Side-chain swaps in a minibinder against an archaeal VapC9 PIN-like domain-containing protein

Target, the VapC9 PIN-like domain-containing protein (possibly one domain of it): MNVVLDANALMMPFEYRLNLDLEIKRVLGNVNILVPSCILGELERLSRKRWEAKAALQLAKKYEMIEVEKLGDNGVLEAAKKLNAYVVTNDRAFARILKKEGIKVISMKQNHLVIEND

Starting binder, 67 residues: MSEEEKKRLEEAAMNLQAVMDTLKIAATILKQAIEEGDDDIEETIKIFNKLLSIANTFFQEVIRLLQ

Here is the predicted structure of the unmutated complex.
Amino acid sequence: MNVVLDANALMMPFEYRLNLDLEIKRVLGNVNILVPSCILGELERLSRKRWEAKAALQLAKKYEMIEVEKLGDNGVLEAAKKLNAYVVTNDRAFARILKKEGIKVISMKQNHLVIEND
Amino acid sequence: MSEEEKKRLEEAAMNLQAVMDTLKIAATILKQAIEEGDDDIEETIKIFNKLLSIANTFFQEVIRLLQ
Repeated sequence: MNVVLDANALMMPFEYRLNLDLEIKRVLGNVNILVPSCILGELERLSRKRWEAKAALQLAKKYEMIEVEKLGDNGVLEAAKKLNAYVVTNDRAFARILKKEGIKVISMKQNHLVIEND
Repeated sequence: MSEEEKKRLEEAAMNLQAVMDTLKIAATILKQAIEEGDDDIEETIKIFNKLLSIANTFFQEVIRLLQ
């Protein structure tokens, strides 16, 4: 079972009282956590201006990268389809797109991760 | 100690370890900011202090469960 992180998910441990690894394990058990290559590029650009992006980029070194051809949200969607993965995101518009594509979504509520129903 | 109490203690310790790992990242960024002369040092310290407060919360939970 696989989980894909977007940029905002990688910033969560630095913005919220949340243990990302423990929360993913709590909701899904033992899984592979991956970061799409497009997200690493996004974090590199954001890190010039945002502390949280610098921190997220350092945290991302902990996880396996998956190479994708597409950028942004489309790159995350590409990764999720390739891996048959859950996606961790708090972007409500993107979450709706993911659900329409049959991709399972995990979001944060009250400093905990939850699996979203359709 | 019961298995339930042991499990809660282990989870509290894992939470503390995770926030300590997060603090290590924050310290690395602070060190880089000092070496490079970045102007976001004050923001880094603010975030560091927030993480330190969270770490203390988890540490106090560990102490409480050992009592």

The site on the target comprises the helical residues P13, F14 and E15, a loop from Y16 to N19, and further helical surface at D21, L22 and K25 and from W51 to K62. The binder meets it with two helices. Each candidate is made from, and compared with, the best design so far, called the template. All structures and outcomes here are computational predictions, untested by experiment.

Candidate 1 swaps I to M at position 25 and L to I at position 51, and is predicted to impair binding. In the template, binder I25 on the first helix rests against target F14, A55, Q58 and L59, while binder L51 on the second only grazes target P13 and F14. The variant cannot be placed reliably, so its contacts offer no explanation, and neither swap can be blamed alone.

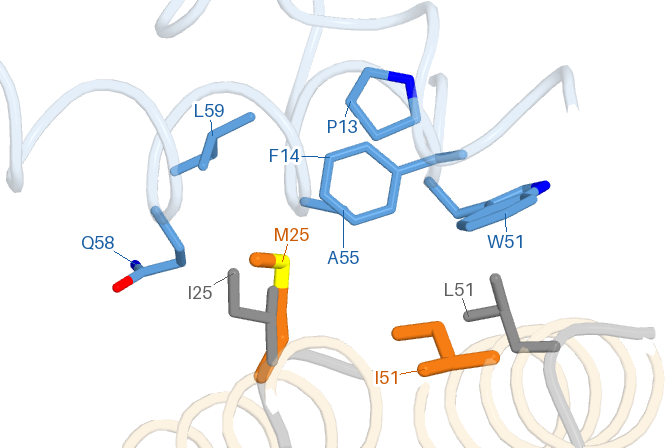
I to M at position 25 and L to I at position 51 near target P13, F14, A55 and L59, with old side chains gray, new ones orange and target residues blue. Only one of the repeated predictions is pictured each time, with dashes for its possible hydrogen bonds; a bond that most other predictions lack is treated as absent in the text.

Candidate 2, with T to D at position 22 and L to H at position 51, is far superior by the score. Binder position 22, on the first helix, trades packing against target F14 for a hydrogen bond to target N19, and binder H51 hydrogen bonds to the backbone of target P13. The binder shifts: its A18 backbone bonds to target N19, and its N15 and A18 reach target L22. Binder A26 leaves target W51, and binder D40 loses its salt bridge to target K54. The new polar contacts may together settle the binder in a more favorable position. Both swaps enter the template.

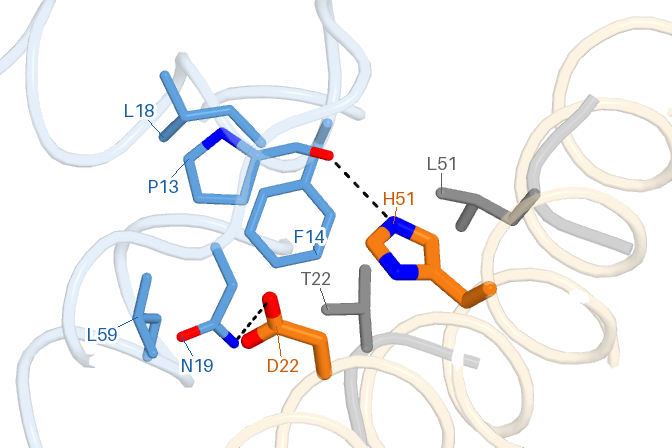
T to D at position 22 and L to H at position 51, with target P13, F14 and N19.

Candidate 3 combines D to T at position 22 with Q to E at position 32 and is predicted to be strongly damaging. Binder T22 returns to target F14 and bonds to the target P13 backbone, while binder E32 bonds to target Q58. However, target N19 loses its hydrogen bonds to binder positions 22 and 18, and the salt bridge from binder D21 to target K62 disappears. These losses plausibly outweigh the gains, although the swaps are not separated here.

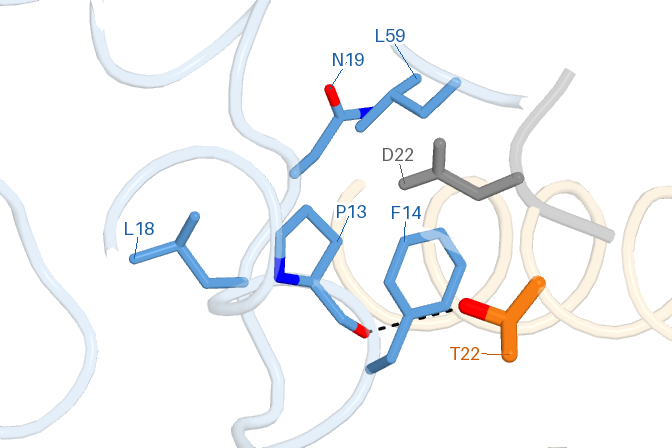
D to T at position 22, beside target P13, F14 and N19.

In candidate 4, I to L at position 54 is far inferior by the score. Binder I54, on the second helix, lies against R17 of the target loop; leucine keeps that contact and adds target L18. The contacts do not account for the result, though the branching of isoleucine may fit this spot better.

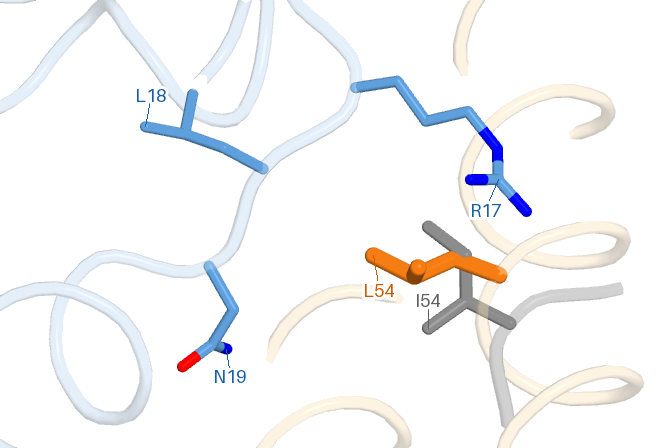
I to L at position 54, with target R17, L18 and N19.

Candidate 5 swaps I to K at position 25 and is predicted to impair binding severely. No dependable placement of the binder emerges. The isoleucine covers a largely nonpolar patch formed by target F14, A55, Q58 and L59, where burying a charged amine would probably be costly.

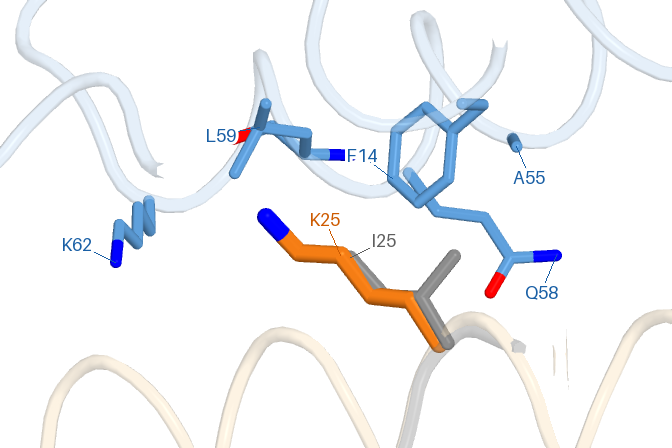
I to K at position 25, laid onto the template's pose near target F14, A55, Q58 and L59.

Candidate 6, T to I at position 44, is predicted to be advantageous and becomes the template. Both side chains touch target W51 from the second helix, but isoleucine offers the indole ring a larger, wholly nonpolar surface, which may explain the gain. Nearby, binder E43 gains a hydrogen bond to target W51, despite approaching the like-charged target E52, and binder I47 reaches target E15.

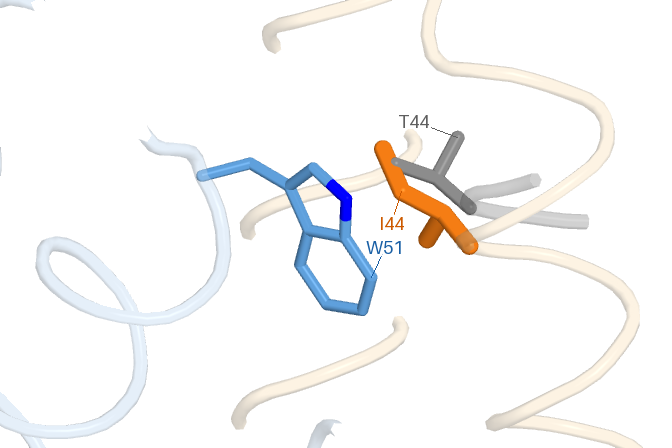
T to I at position 44, beside target W51.

Candidate 7 carries I to M at position 29 and F to Q at position 58, a pair predicted to improve binding. Binder M29 sits against target W51, K54 and A55, as the isoleucine does, whereas binder Q58 largely gives up the phenylalanine's contact with target L22. New packing joins binder A18 to target D21, binder V19 to target L22 and binder I54 to target L18. The helices may be seating more closely around the loop, but neither swap can be credited individually. Both are carried forward.

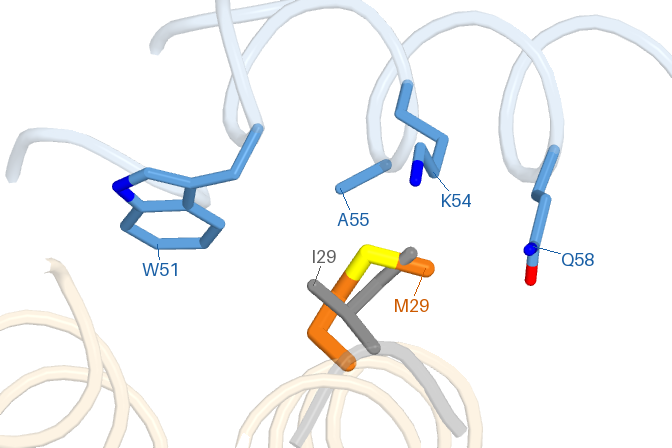
I to M at position 29, with target W51, K54 and A55.

For candidate 8, S to T at position 53 is predicted to be tolerated, with no clear change. Binder S53 hydrogen bonds to target R17, while threonine makes no lasting contact with the target. That bond therefore seems to contribute little, as is common where water competes for polar groups. The template keeps serine.

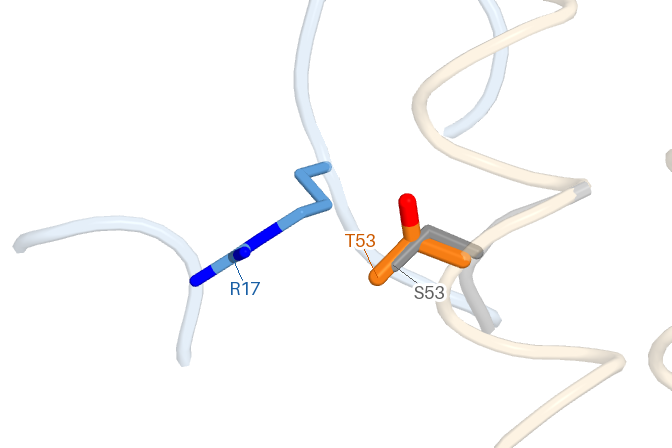
S to T at position 53, near target R17.

Candidate 9, Q to W at position 58, is predicted to be very damaging. Despite its size, the tryptophan only brushes target L22, like the glutamine. Binder A18 moves from target D21 to target L22, and target K25 loses its salt bridge with binder E11 and its hydrogen bond with binder N15. A bulky ring here may disturb the seating of the first helix, consistent with the earlier gain when phenylalanine is among the residues replaced.

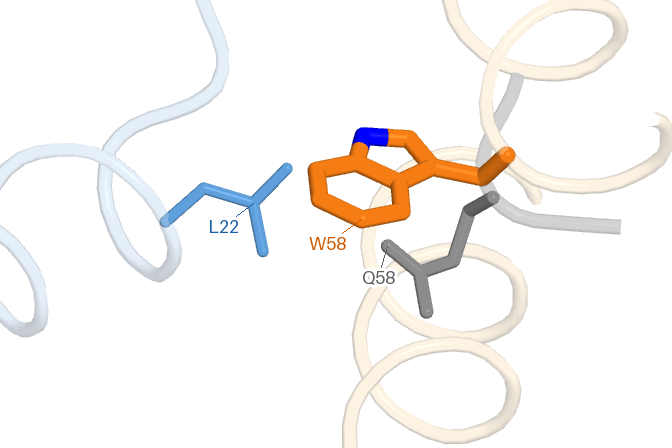
Q to W at position 58, near target L22.

Candidate 10 swaps V to I at position 19 and E to R at position 43, and is inferior by the score. Binder I19 retains target L22 but loses target N19. Binder R43 removes the like-charge pairing with target E52, yet gives up the glutamate's hydrogen bond and packing with target W51. Either loss could be responsible.

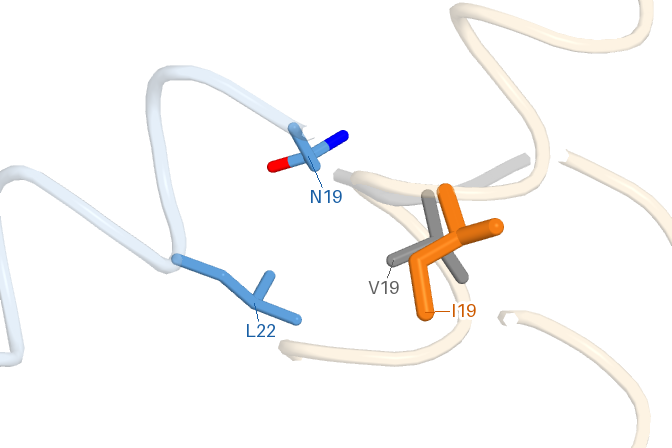
V to I at position 19, with target N19 and L22.

With K to R at position 50 and I to Y at position 54, candidate 11 is predicted to impair binding. Both original residues lean on target R17; afterwards, binder R50 only skims target E15, Y16 and R17, and binder Y54 holds target L18 alone. Binder E11 also parts from target K25, and binder I47 from target E15. A poorer fit along the loop is a possible cause, which cannot be assigned to one swap.

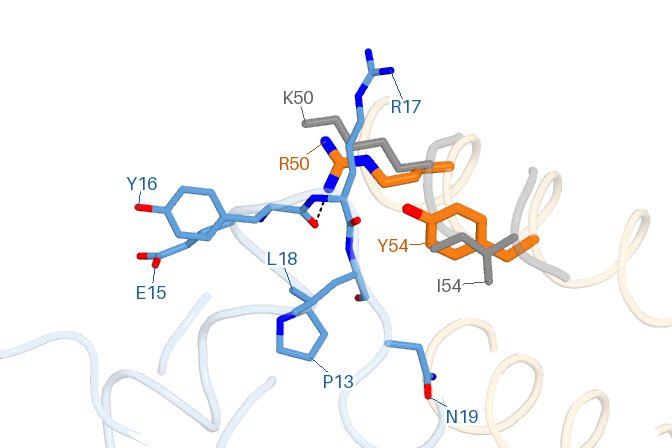
K to R at position 50 and I to Y at position 54, with target E15, Y16, R17 and L18.

Candidate 12, I to L at position 47, is far inferior by the score. From the second helix, binder I47 spans target F14, E15 and W51. Leucine keeps the aromatic partners but loses target E15, and binder M29 comes away from target W51. Since the residues are isomers, shape rather than hydrophobicity probably makes the difference.

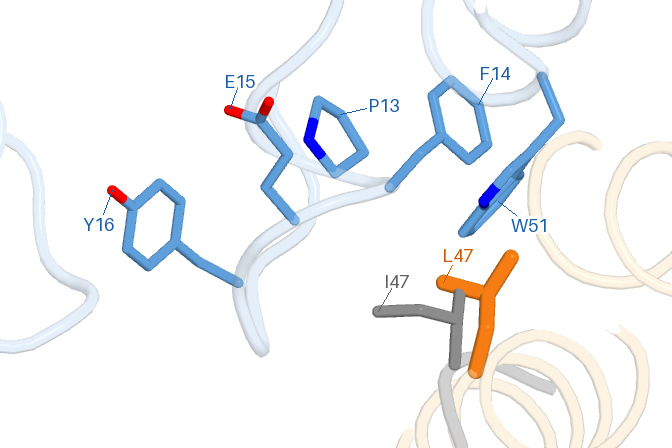
I to L at position 47, among target F14, E15 and W51.

In candidate 13, N to F at position 15 is predicted to be highly damaging. Binder N15, on the first helix, lies against target L22 and hydrogen bonds to target K25. A phenyl ring cannot make that bond and may be too large for the space, but the variant's placement is too uncertain to confirm either idea.

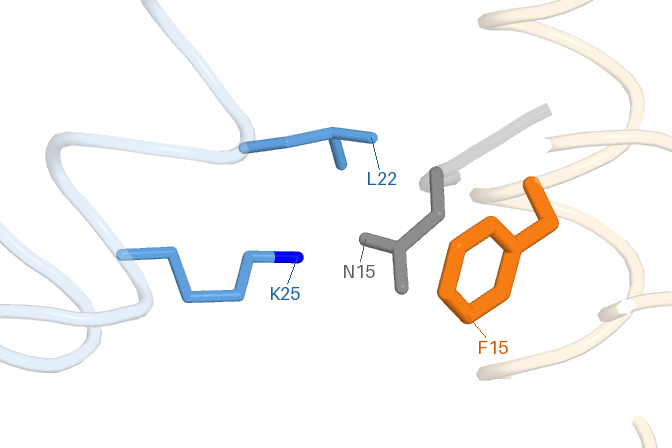
N to F at position 15, laid onto the template's pose beside target L22 and K25.

Candidate 14 swaps I to V at position 25 and is about level with the template by the score. Valine touches the same target residues, F14, A55, Q58 and L59. A compact, branched, nonpolar side chain thus appears sufficient, in contrast to the longer methionine and lysine of earlier candidates. Isoleucine stays.

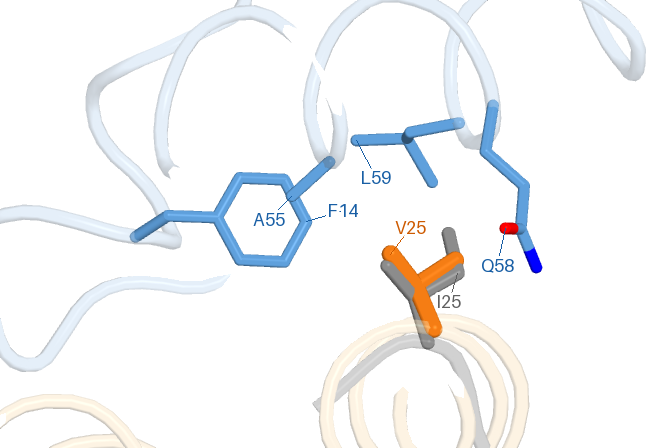
I to V at position 25, with target F14, A55, Q58 and L59.

Candidate 15, K to G at position 50, is predicted to improve binding and becomes the template. The lysine's packing against target R17 all but vanishes, while binder Q58 settles onto target L22. Glycine usually destabilizes a helix, but removing a positive charge beside an arginine may compensate. The earlier arginine at this position, which retains the charge, is compatible with that reading.

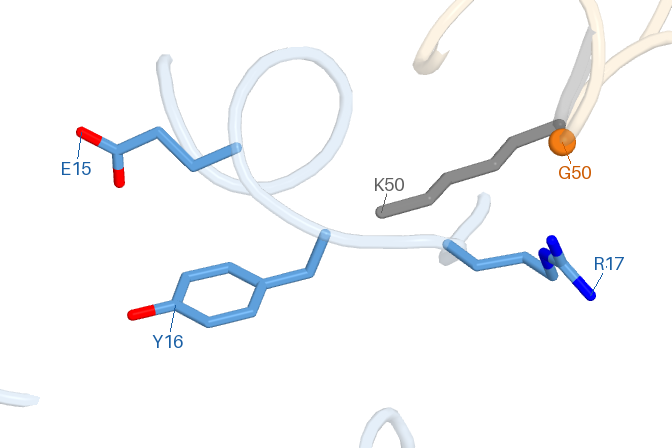
K to G at position 50, near target E15, Y16 and R17.

The charge reversal in candidate 16, D to K at position 40, is predicted to be neutral and is not retained. Either residue contacts target W51 from the start of the second helix, suggesting that charge matters little here. The hydrogen bond from binder E43 to target W51 is lost without evident cost.

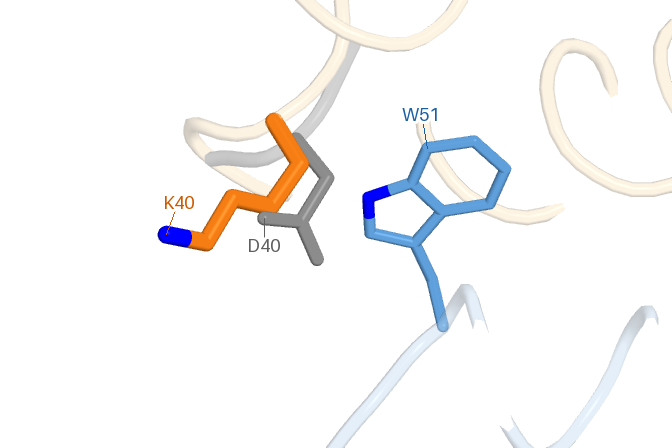
D to K at position 40, beside target W51.

Candidate 17 pairs Q to E at position 32 with S to E at position 53 and is predicted to be tolerated, without benefit. Positions that had little or no contact now form salt bridges, binder E32 with target K54 and binder E53 with target R17. Such peripheral ion pairs may barely repay the cost of shedding water, and the template is unchanged. The result also points to position 22 as the likelier source of harm in candidate 3.

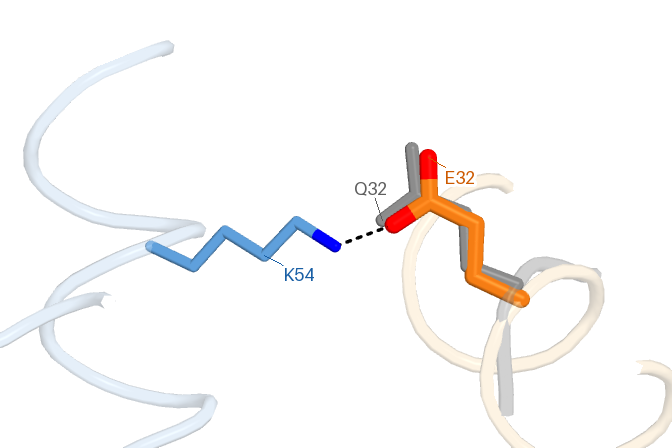
Q to E at position 32, near target K54.

Candidate 18, with A to S at position 18 and D to N at position 22, leaves predicted binding essentially unchanged. Binder S18 keeps the alanine's contacts and adds hydrogen bonds to target N19 and D21, while binder N22 loses the aspartate's bond to target N19 and touches the site only lightly. The gain and loss may cancel. Neither swap is kept.

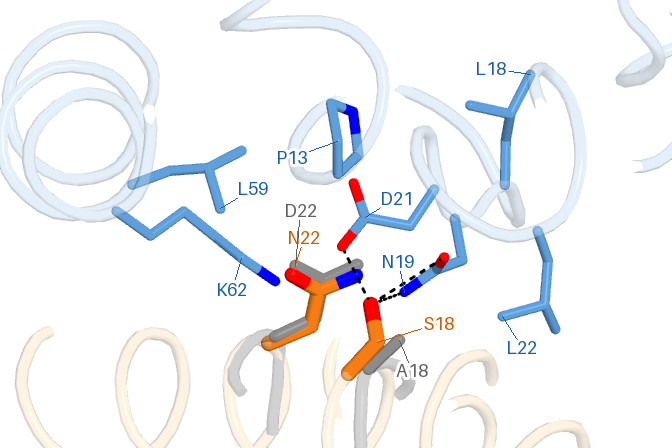
A to S at position 18 and D to N at position 22, with target L18, N19 and D21.

The best design overall is candidate 15, which is far superior to the start by the score and has a confidently predicted interface. It differs from the starting binder in carrying D22, M29, I44, G50, H51 and Q58.

Final binder: MSEEEKKRLEEAAMNLQAVMDDLKIAATMLKQAIEEGDDDIEEIIKIFNGHLSIANTQFQEVIRLLQ

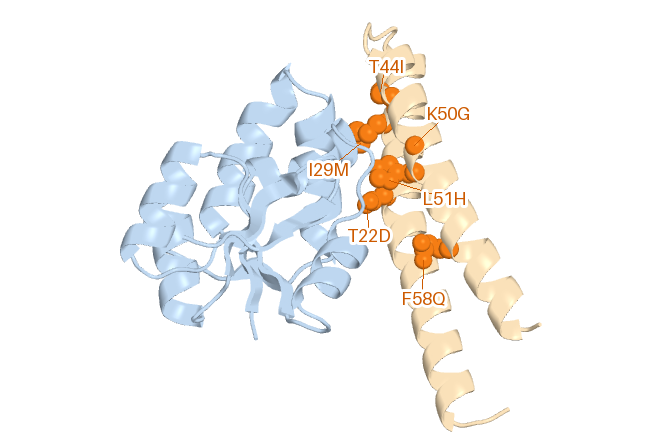
The whole final complex, with the target pale blue, the binder pale orange and side chains that differ from the start as orange spheres.

The predictions favor a binder that covers target F14, W51, A55 and L59 with well-fitted nonpolar side chains: isoleucine or valine at binder position 25, and isoleucine at 44 and 47. Binder M29 suits this patch too, although it is tested only in a pair. Against target R17 and L18, the preference is for isoleucine at binder position 54.

They also favor specific polar contacts beside that patch. Binder D22 and the backbone of a small residue at 18 engage target N19, and binder H51, introduced together with D22, engages the target P13 backbone. Binder N15 bonds to target K25, and binder D21 pairs with target K62. Glycine is preferred to lysine at binder position 50, and glutamine to tryptophan at 58.

The predictions argue against lysine at binder position 25, large aromatic rings at 15 and 58, and even the seemingly conservative leucine at 47 or 54. Binder positions 32, 40 and 53 appear permissive, and extra salt bridges from 32 and 53 bring no predicted gain.